The starting design was a nanobody modelled against a STAS-like domain-containing protein from Alphaproteobacteria. All structures and binding outcomes described here were computed, and none was measured experimentally.

Target sequence: MVITVLDHVPHCYTPQDGTVILALLRPAFARGQRITLSFSGVSDVPSSFINASLVPFVQAYGADWVKAHLVLTGVTRQVADMVRRCFANAERILEAA

Starting nanobody, numbered sequentially along the chain: QVQLVESGGGSVQAGGSLRLSCAASGVTFSEAAMGWFRQAPGKQREFVAAIFPFSGSTYYADSVKGRFTITRDNAKNTMYLQMDSLKPEDTAVYYCNARDLGESGKVKTYWGQGTQVTVSS

This is the structural model for those sequences.
């Protein structure tokens, strides 16, 4: 299953943009589907977008599962680095209560 | 409504074992991250162990690695903490914790009432 981000949001700037993407991923992940998420046409993203779109799955399902079921394509280096940093931070927060 | 009910706490001598249970209702247990935290008198609540849905990946605080084992039984909507080689410093109230992806897409966190574990030297 392939989801192209810019088919569903005009930009990747805000948490609200991110929640649109989360809502698309959620039912597919609930069925255990592996998803390809394409960032084609997106030059960069802020952490607020990644934190609203992908990080909740890391917190609820664990990073290992998300990495096995989510393939990112069409990413610039900035986008890839932002995702990596946000996932790493989410994993460290697991132990903060 | 979400309810988490701990059981299995009690008093034991150092070197002994206890098994804690956390029975959950009102969550989709098979999709929830489950965990244990503890709070000793005069201290802040601290992380003990966690287990994720699907993969079953587990995480432990350094202070309990090799002595404690977290497991889950999705058929019974129950999580367990097997505590072996108990030490007096393990004395605390142990809290069950659940995290799920709420309908809004934000993670919601739930806590049990706690169960006392007392380890005598």
């Amino acid at each position: 299953m392939v989801i192209t981000v810019l088919d569903h949001v005009p930009h990747c700037y805000t948490p609200q943009d991110g929640t649109v993407i989360l809502a698309l991923l959620r039912p597919a992940f609930a069925r255990g589907q592996r998803i390809t998420l394409s960032f084609s046409g997106v030059s960069d993203v802020p952490s607020s977008f990644i934190n609203a779109s992908l990080v909740p799955f890391v917190q609820a399902y664990g990073a290992d599962w998300v990495k096995a079921h989510l393939v990112l394509t069409g990413v610039t280096r900035q986008v890839a680095d932002m995702v990596r940093r946000c996932f790493a931070n989410a994993e460290r927060i697991l132990e903060a209560a | 409504q979400v309810q988490l009910v701990e059981s299995g706490g009690g008093s034991v001598q150092a070197g002994g074992s206890l098994r804690l249970s956390c029975a959950a209702s009102g969550v989709t247990f098979s999709e929830a991250a489950m965990g244990w935290f503890r709070q000793a008198p005069g201290k802040q609540r601290e992380f003990v162990a966690a287990i994720f849905p699907f993969s079953g990946s587990t995480y432990y605080a350094d202070s309990v690695k090799g002595r404690f084992t977290i497991t889950r039984d999705n058929a019974k909507n129950t999580m367990y903490l097997q505590m072996d080689s108990l030490k007096p410093e393990d004395t605390a109230v142990y809290y069950c914790n659940a995290r799920d992806l709420g309908e809004s897409g934000k993670v919601k966190t739930y806590w049990g009432q706690g169960t006392q574990v007392t380890v005598s030297s």

The binder sat across the target's helical stretch from P56 to Y61. In CDR2, F52, P53 and F54 covered target A60, Y61, G62 and W65, while S57 hydrogen-bonded to target D64. In CDR3, L101 and V107 lay against target P56, F57 and Q59, and the backbone of residues 101 to 103 hydrogen-bonded to target R26. Binder F37, F47, Y59 and W111 met the target's C-terminal tail, between L94 and A97.

## Mutant 1: P53L and L101N

With P53L and L101N made together, the nanobody was predicted to bind far worse. Binder P53 had rested on target A60 and Y61, and L101 on target R26, P56 and F57. The mutant could not be placed reliably. Losing proline's rigidity or putting an amide on a largely nonpolar patch could each be responsible.

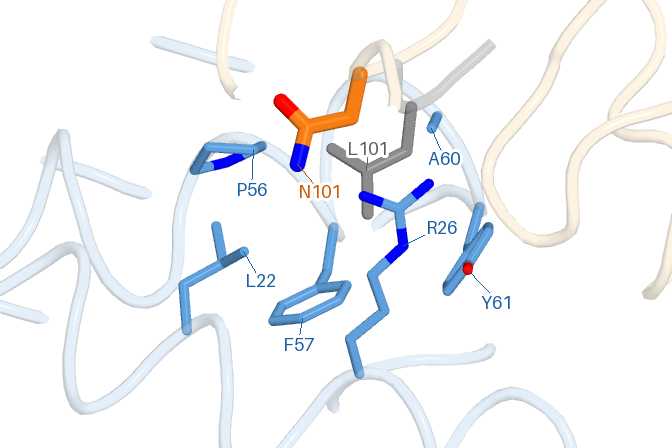
L101N overlaid on the earlier pose, with the old side chain gray, the new one orange, and target residues including R26, P56 and F57 blue. Throughout, dashed lines are the polar contacts of just the one model drawn; a bond that most other predictions lack is treated as absent in the text.

## Mutant 2: F52A

The computed result for F52A was much weaker binding. The phenyl ring had bridged target A60, Y61 and G62 and the tail residue L94, and without it no dependable pose emerged. A methyl group presumably left too much of that space empty.

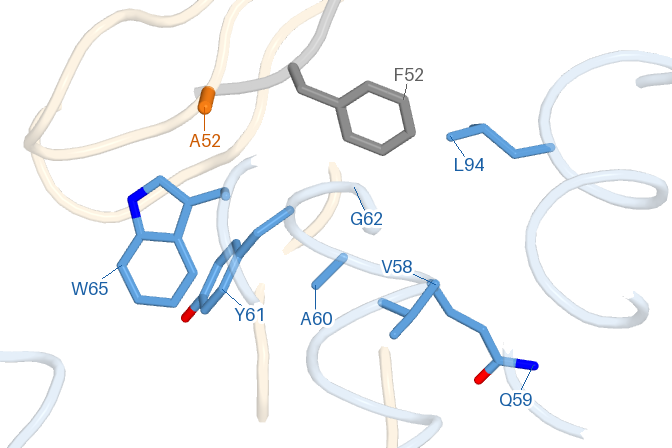
F52A beside target A60, Y61, G62 and L94.

## Mutant 3: A33L

A33L amounted to a predicted upgrade and became the incumbent. This CDR1 alanine had only grazed target Q59 and A60, whereas leucine reached target L94. Binder R99 gained a hydrogen bond to the L94 backbone, F37 picked up target A96, and L101 picked up target A60, although E103 lost its backbone bond to target R26. The larger hydrophobic side chain probably helped seat the tail.

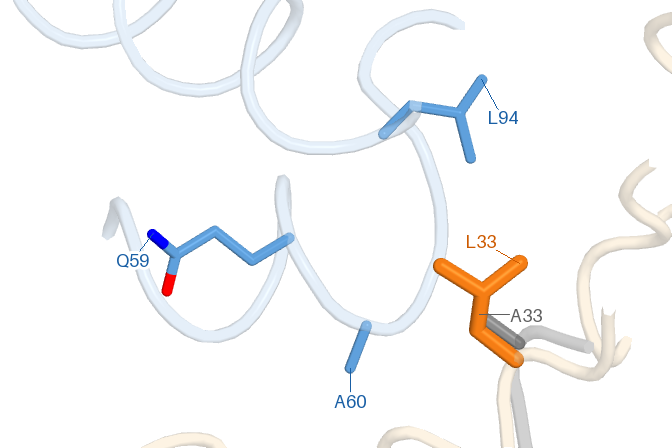
A33L with target Q59, A60 and L94.

## Mutant 4: F52Y

For F52Y, the predicted change in binding was an increase, and it was carried forward with A33L. Tyrosine kept the ring against target A60, Y61 and G62 but no longer touched target L94. No hydrogen bond appeared for the new hydroxyl, so the contacts did not explain the gain.

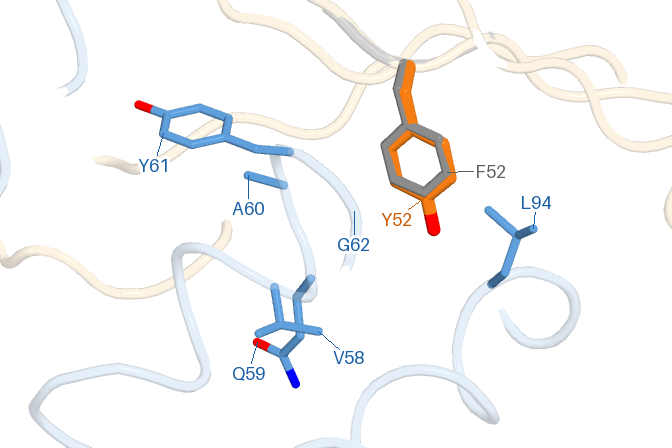
F52Y among target A60, Y61, G62 and L94.

## Mutant 5: V107T

The V107T mutant performed far worse than the incumbent in the prediction. Valine had lain against target P56 and Q59. Threonine, almost the same shape, hydrogen-bonded to Q59 but let go of P56, and binder F47 lost target E95. The polar bond was apparently poor compensation for a methyl group against the proline ring.

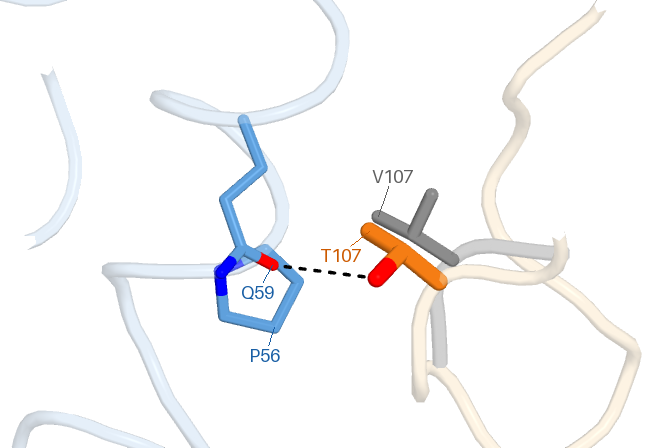
V107T next to target P56 and Q59.

## Mutant 6: S57R and V107T

When S57R was combined with V107T, the nanobody was expected to bind worse than the incumbent. Binder S57 had no stable partner by this stage, and arginine formed a salt bridge with target D64. T107 again bonded to target Q59 without valine's packing. Binder R99 gained a bond to the backbone of target A96, while A50 lost target L94. The setback was smaller than with V107T alone, suggesting that arginine offset part of it.

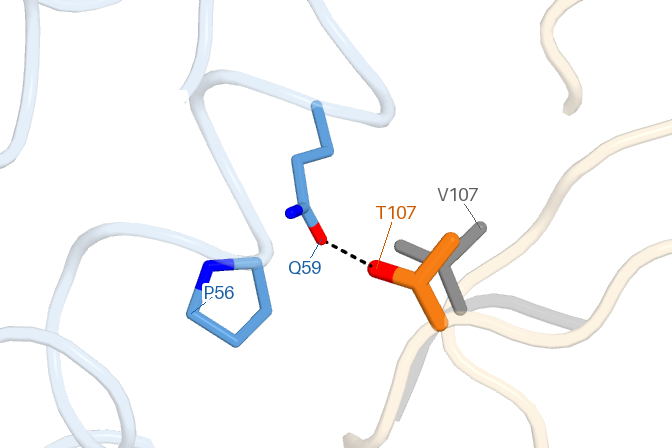
The V107T substitution of this pair, with target P56 and Q59.

## Mutant 7: N97V

Weaker binding was computed for N97V. Neither side chain at this position, at the base of the binder's CDR3, made lasting contact with the target. Yet binder F47 lost target E95, and binder A50 and Y59 both lost target L94. The asparagine may have supported the surface that received the tail.

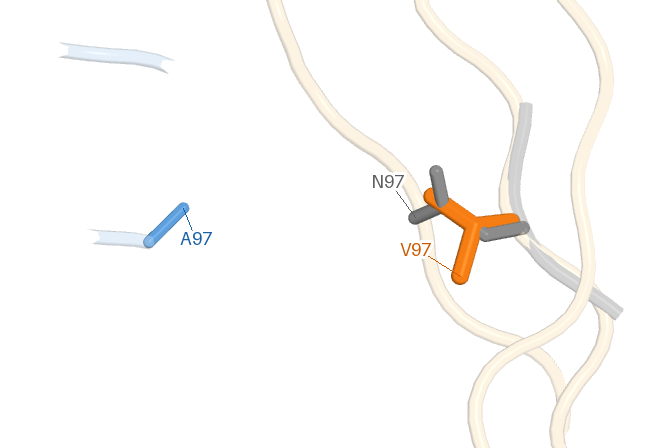
Binder substitution N97V near target A97.

## Mutant 8: Y59R and R99Y

Together, Y59R and R99Y were a predicted downgrade. Binder Y59 had leaned on target L94, which arginine scarcely reached. Binder R99 had bonded to the backbone of target I93 and L94, whereas tyrosine turned to target Q59 and A60. New contacts included a salt bridge from binder E31 to target R26, but F37 and F47 lost target E95, and V107 lost target Q59. A looser hold on the tail was a plausible cause, though neither substitution could be singled out.

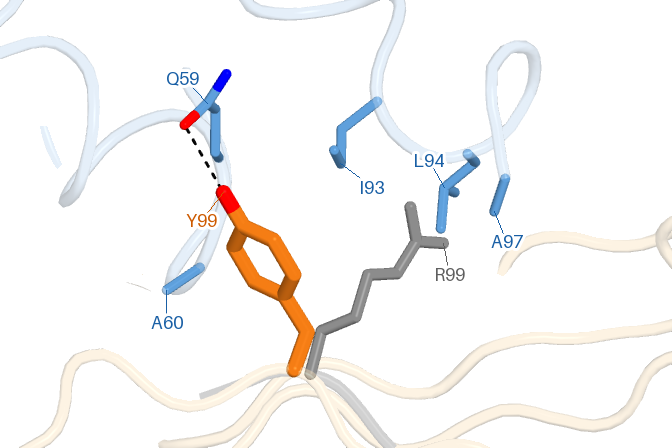
R99Y with target Q59, A60, I93 and L94.

## Mutant 9: S57R

For S57R alone, the predicted change in binding was essentially none, and the incumbent stayed. Arginine again paired with target D64 where serine had no steady contact. Surface salt bridges often barely repay the cost of shedding water and ordering a long side chain, which may have been the case here.

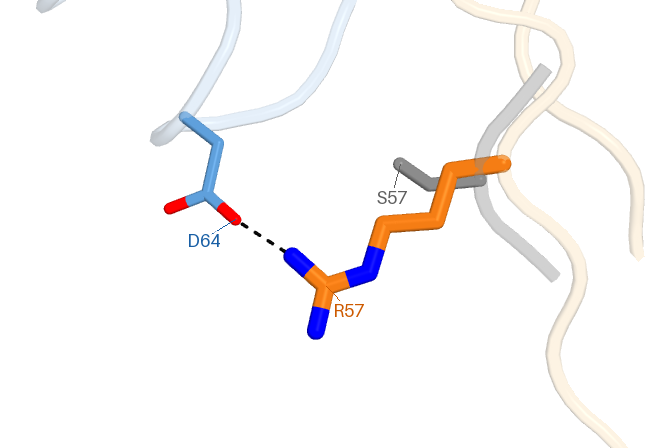
S57R opposite target D64.

## Mutant 10: S57R and L101I

The mutant carrying S57R and L101I outperformed the incumbent in the prediction, and both substitutions joined A33L and F52Y. R57 made its salt bridge to target D64. Isoleucine preserved the backbone bond to target R26 and the packing against R26, P56, F57 and A60, and added target Y61. Binder L33 also gained target A60. Since S57R alone had been neutral, the gain probably depended on isoleucine, whose branching seemed to suit this patch better.

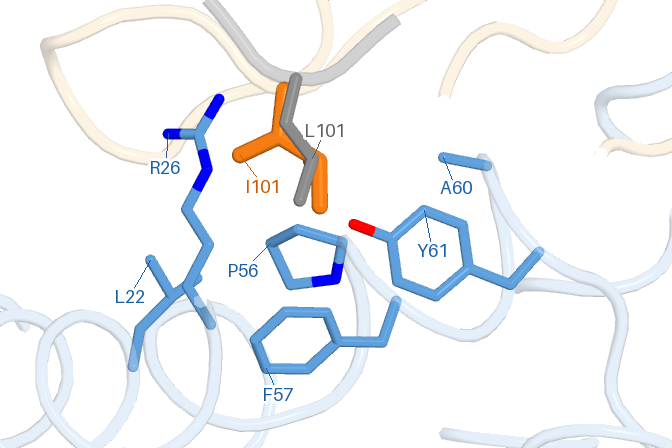
L101I amid target R26, P56, F57, A60 and Y61.

## Mutant 11: Y52L

With Y52L, the nanobody was predicted to bind far worse. The tyrosine had covered target A60, Y61 and G62, and the leucine mutant had no trustworthy placement. Taken with F52A, this suggested that hydrophobicity was insufficient and that the end of the target helix needed a broad, flat ring.

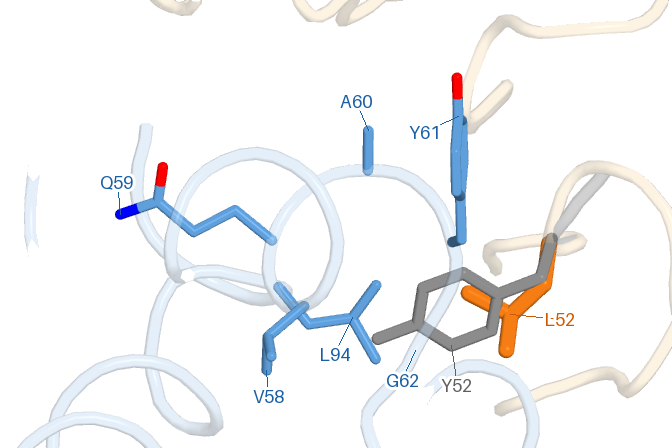
Y52L overlaid on the earlier pose, with target A60, Y61 and G62.

## Mutant 12: F54L

The calculation for F54L gave weaker binding. Leucine still touched target Y61 and W65, as phenylalanine had, but binder L33 lost target L94, and F37 and F47 lost target E95. An aromatic ring probably fitted the two target aromatics more fully, and a changed fit there may have been felt at the tail.

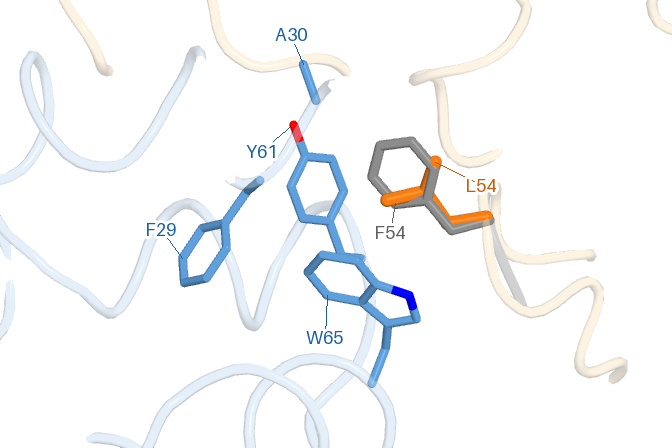
F54L facing target F29, A30, Y61 and W65.

## Mutant 13: L33N and R99P

L33N with R99P was a large downgrade in modelled binding. Binder L33 had packed against target A60 and L94, and R99 had bonded to the backbone of target I93 and A96. Both replacements left the tail: asparagine bonded to the backbone of target Q59 and A60, and proline rested on A60. The pose shifted, bringing binder E31 onto target W65 and taking Y52 off target A60. The new bonds apparently could not replace the hold on the tail, although the two substitutions' effects were not separable.

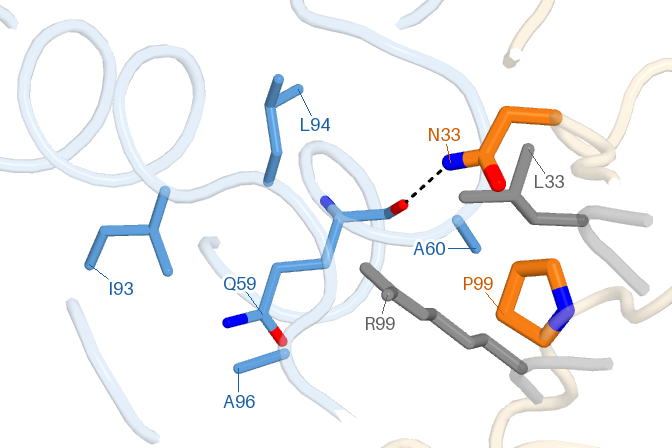
L33N and R99P with target Q59, A60, I93, L94 and A96.

## Mutant 14: F54Y and S104N

For F54Y with S104N, the predicted change was a decrease in binding. Binder residue 54 remained on target Y61 and W65, and residue 104 only brushed target T19 before and after. These unchanged contacts explained neither the loss nor which substitution caused it.

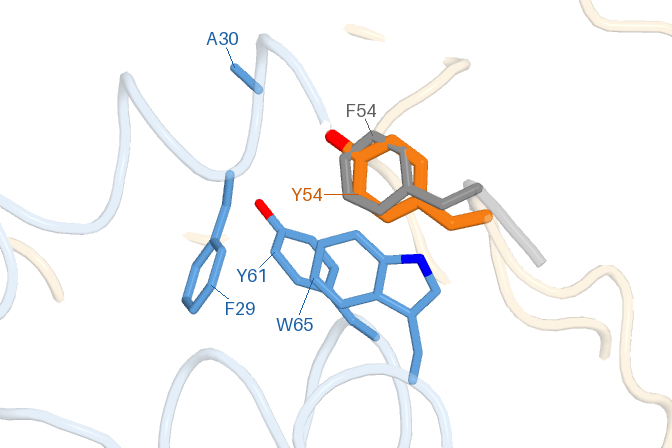
F54Y beside target F29, A30, Y61 and W65.

## Mutant 15: E31D and Y52H

The mutant with E31D and Y52H fared far worse than the incumbent in the calculation and gave no convincing pose. Binder E31 had only skimmed target A30 and Y61, while Y52 had sat squarely on target A60, Y61 and G62. Earlier results at position 52 made the smaller, more polar histidine the likelier cause, but E31D was not tested alone.

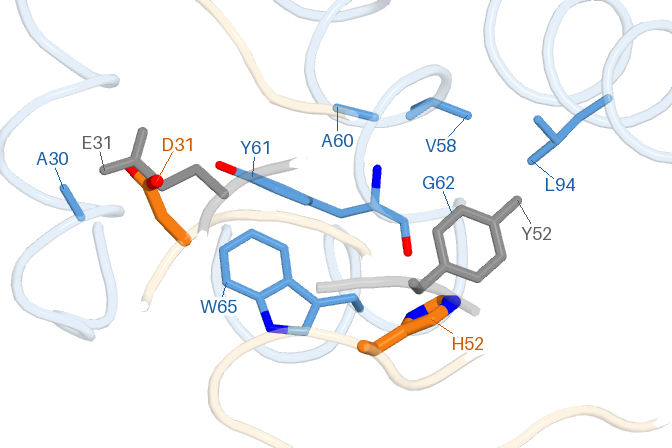
Y52H and E31D with target A30, A60, Y61 and G62.

## Mutant 16: V107H

Once V107H was made, the nanobody was expected to bind far worse. Histidine retained valine's contacts with target P56 and Q59 and added a hydrogen bond to Q59. Binder I101 gained target L22, but G102 lost its backbone bond to target R26. The bulkier ring may have displaced CDR3, and as with threonine, bonding to Q59 brought no net benefit.

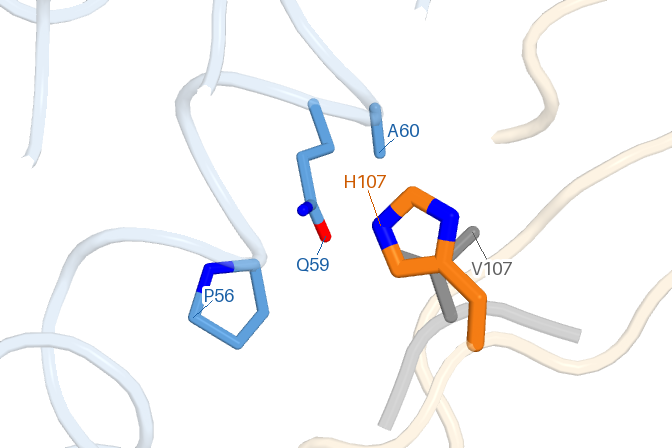
V107H against target P56, Q59 and A60.

## Mutant 17: G105L

Computed binding for G105L was weaker. The CDR3 glycine had made only glancing contact with target L22 and P56, while leucine settled against target T19, L22 and A23. Meanwhile binder F37 lost target E95 and A96, and F47 lost E95. Engaging this other helix may have drawn the framework away from the tail.

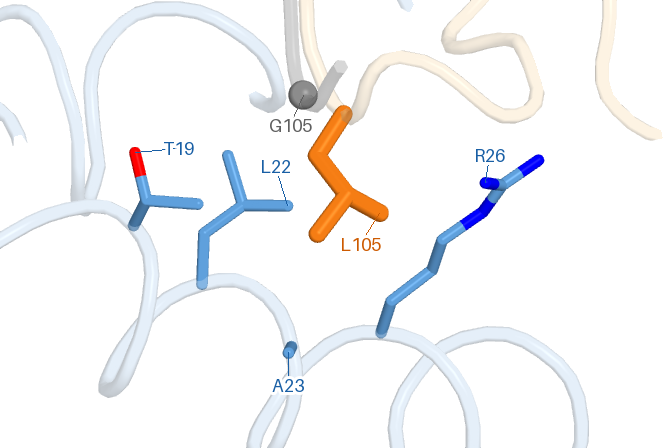
G105L alongside target T19, L22, A23 and R26.

## Mutant 18: S55I

S55I came out as a severe predicted downgrade. The CDR2 serine had hardly touched target W65, and the isoleucine mutant could not be positioned with confidence. The contacts offered no explanation, though a bulky, branched residue might have distorted the loop carrying Y52, P53 and F54.

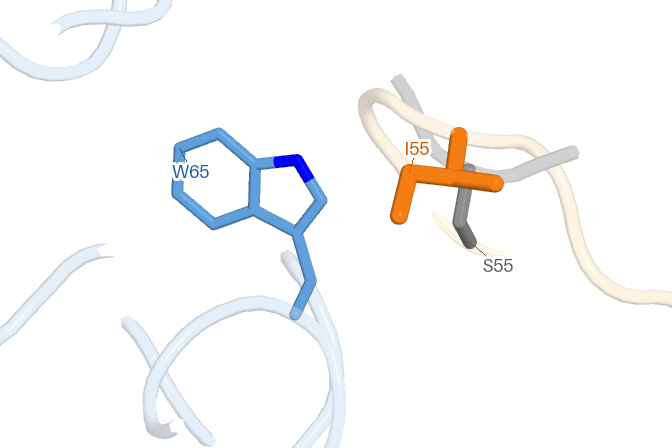
S55I overlaid on the earlier pose, near target W65.

## The final design and what the target wants

The best design was mutant 10, carrying A33L, F52Y, S57R and L101I. It was predicted to bind far better than the starting nanobody, with a confidently modelled interface.

Final sequence: QVQLVESGGGSVQAGGSLRLSCAASGVTFSEALMGWFRQAPGKQREFVAAIYPFSGRTYYADSVKGRFTITRDNAKNTMYLQMDSLKPEDTAVYYCNARDIGESGKVKTYWGQGTQVTVSS

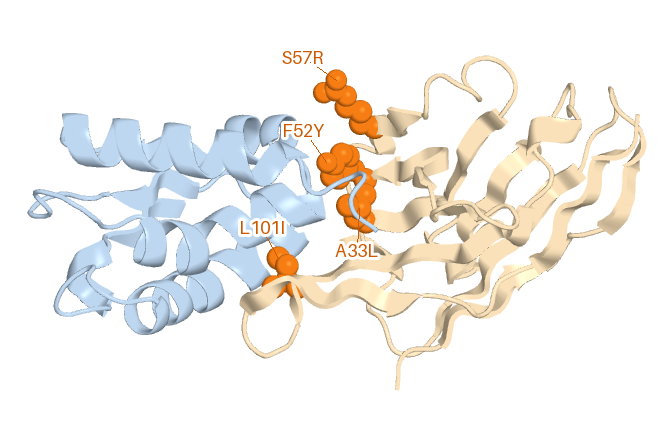
The final complex, with the target pale blue, the binder pale orange, and the side chains changed from the start as orange spheres.

The predictions favored a binder that covered the target's P56 to W65 stretch while holding its C-terminal tail. On that stretch, they favored six-membered aromatic rings in CDR2, with tyrosine at 52 and phenylalanine at 54 flanking P53, and branched aliphatic residues in CDR3, with isoleucine at 101 and valine at 107. The backbone of binder residues 101 and 102 held target R26. Arginine at binder position 57 paired with target D64 but offered little alone.

At the tail, the favored arrangement had binder L33, A50 and Y59 around target L94, R99 bonding to the target backbone, and framework F37, R45, F47 and W111 receiving the last residues.

The predictions went against nonaromatic residues at binder positions 52 and 54, polar ones at 107, bulky aliphatic ones at 55 and 105, and valine at 97. They also gave little reason to pursue a new hydrogen bond or a peripheral contact at the expense of the existing packing on helix and tail.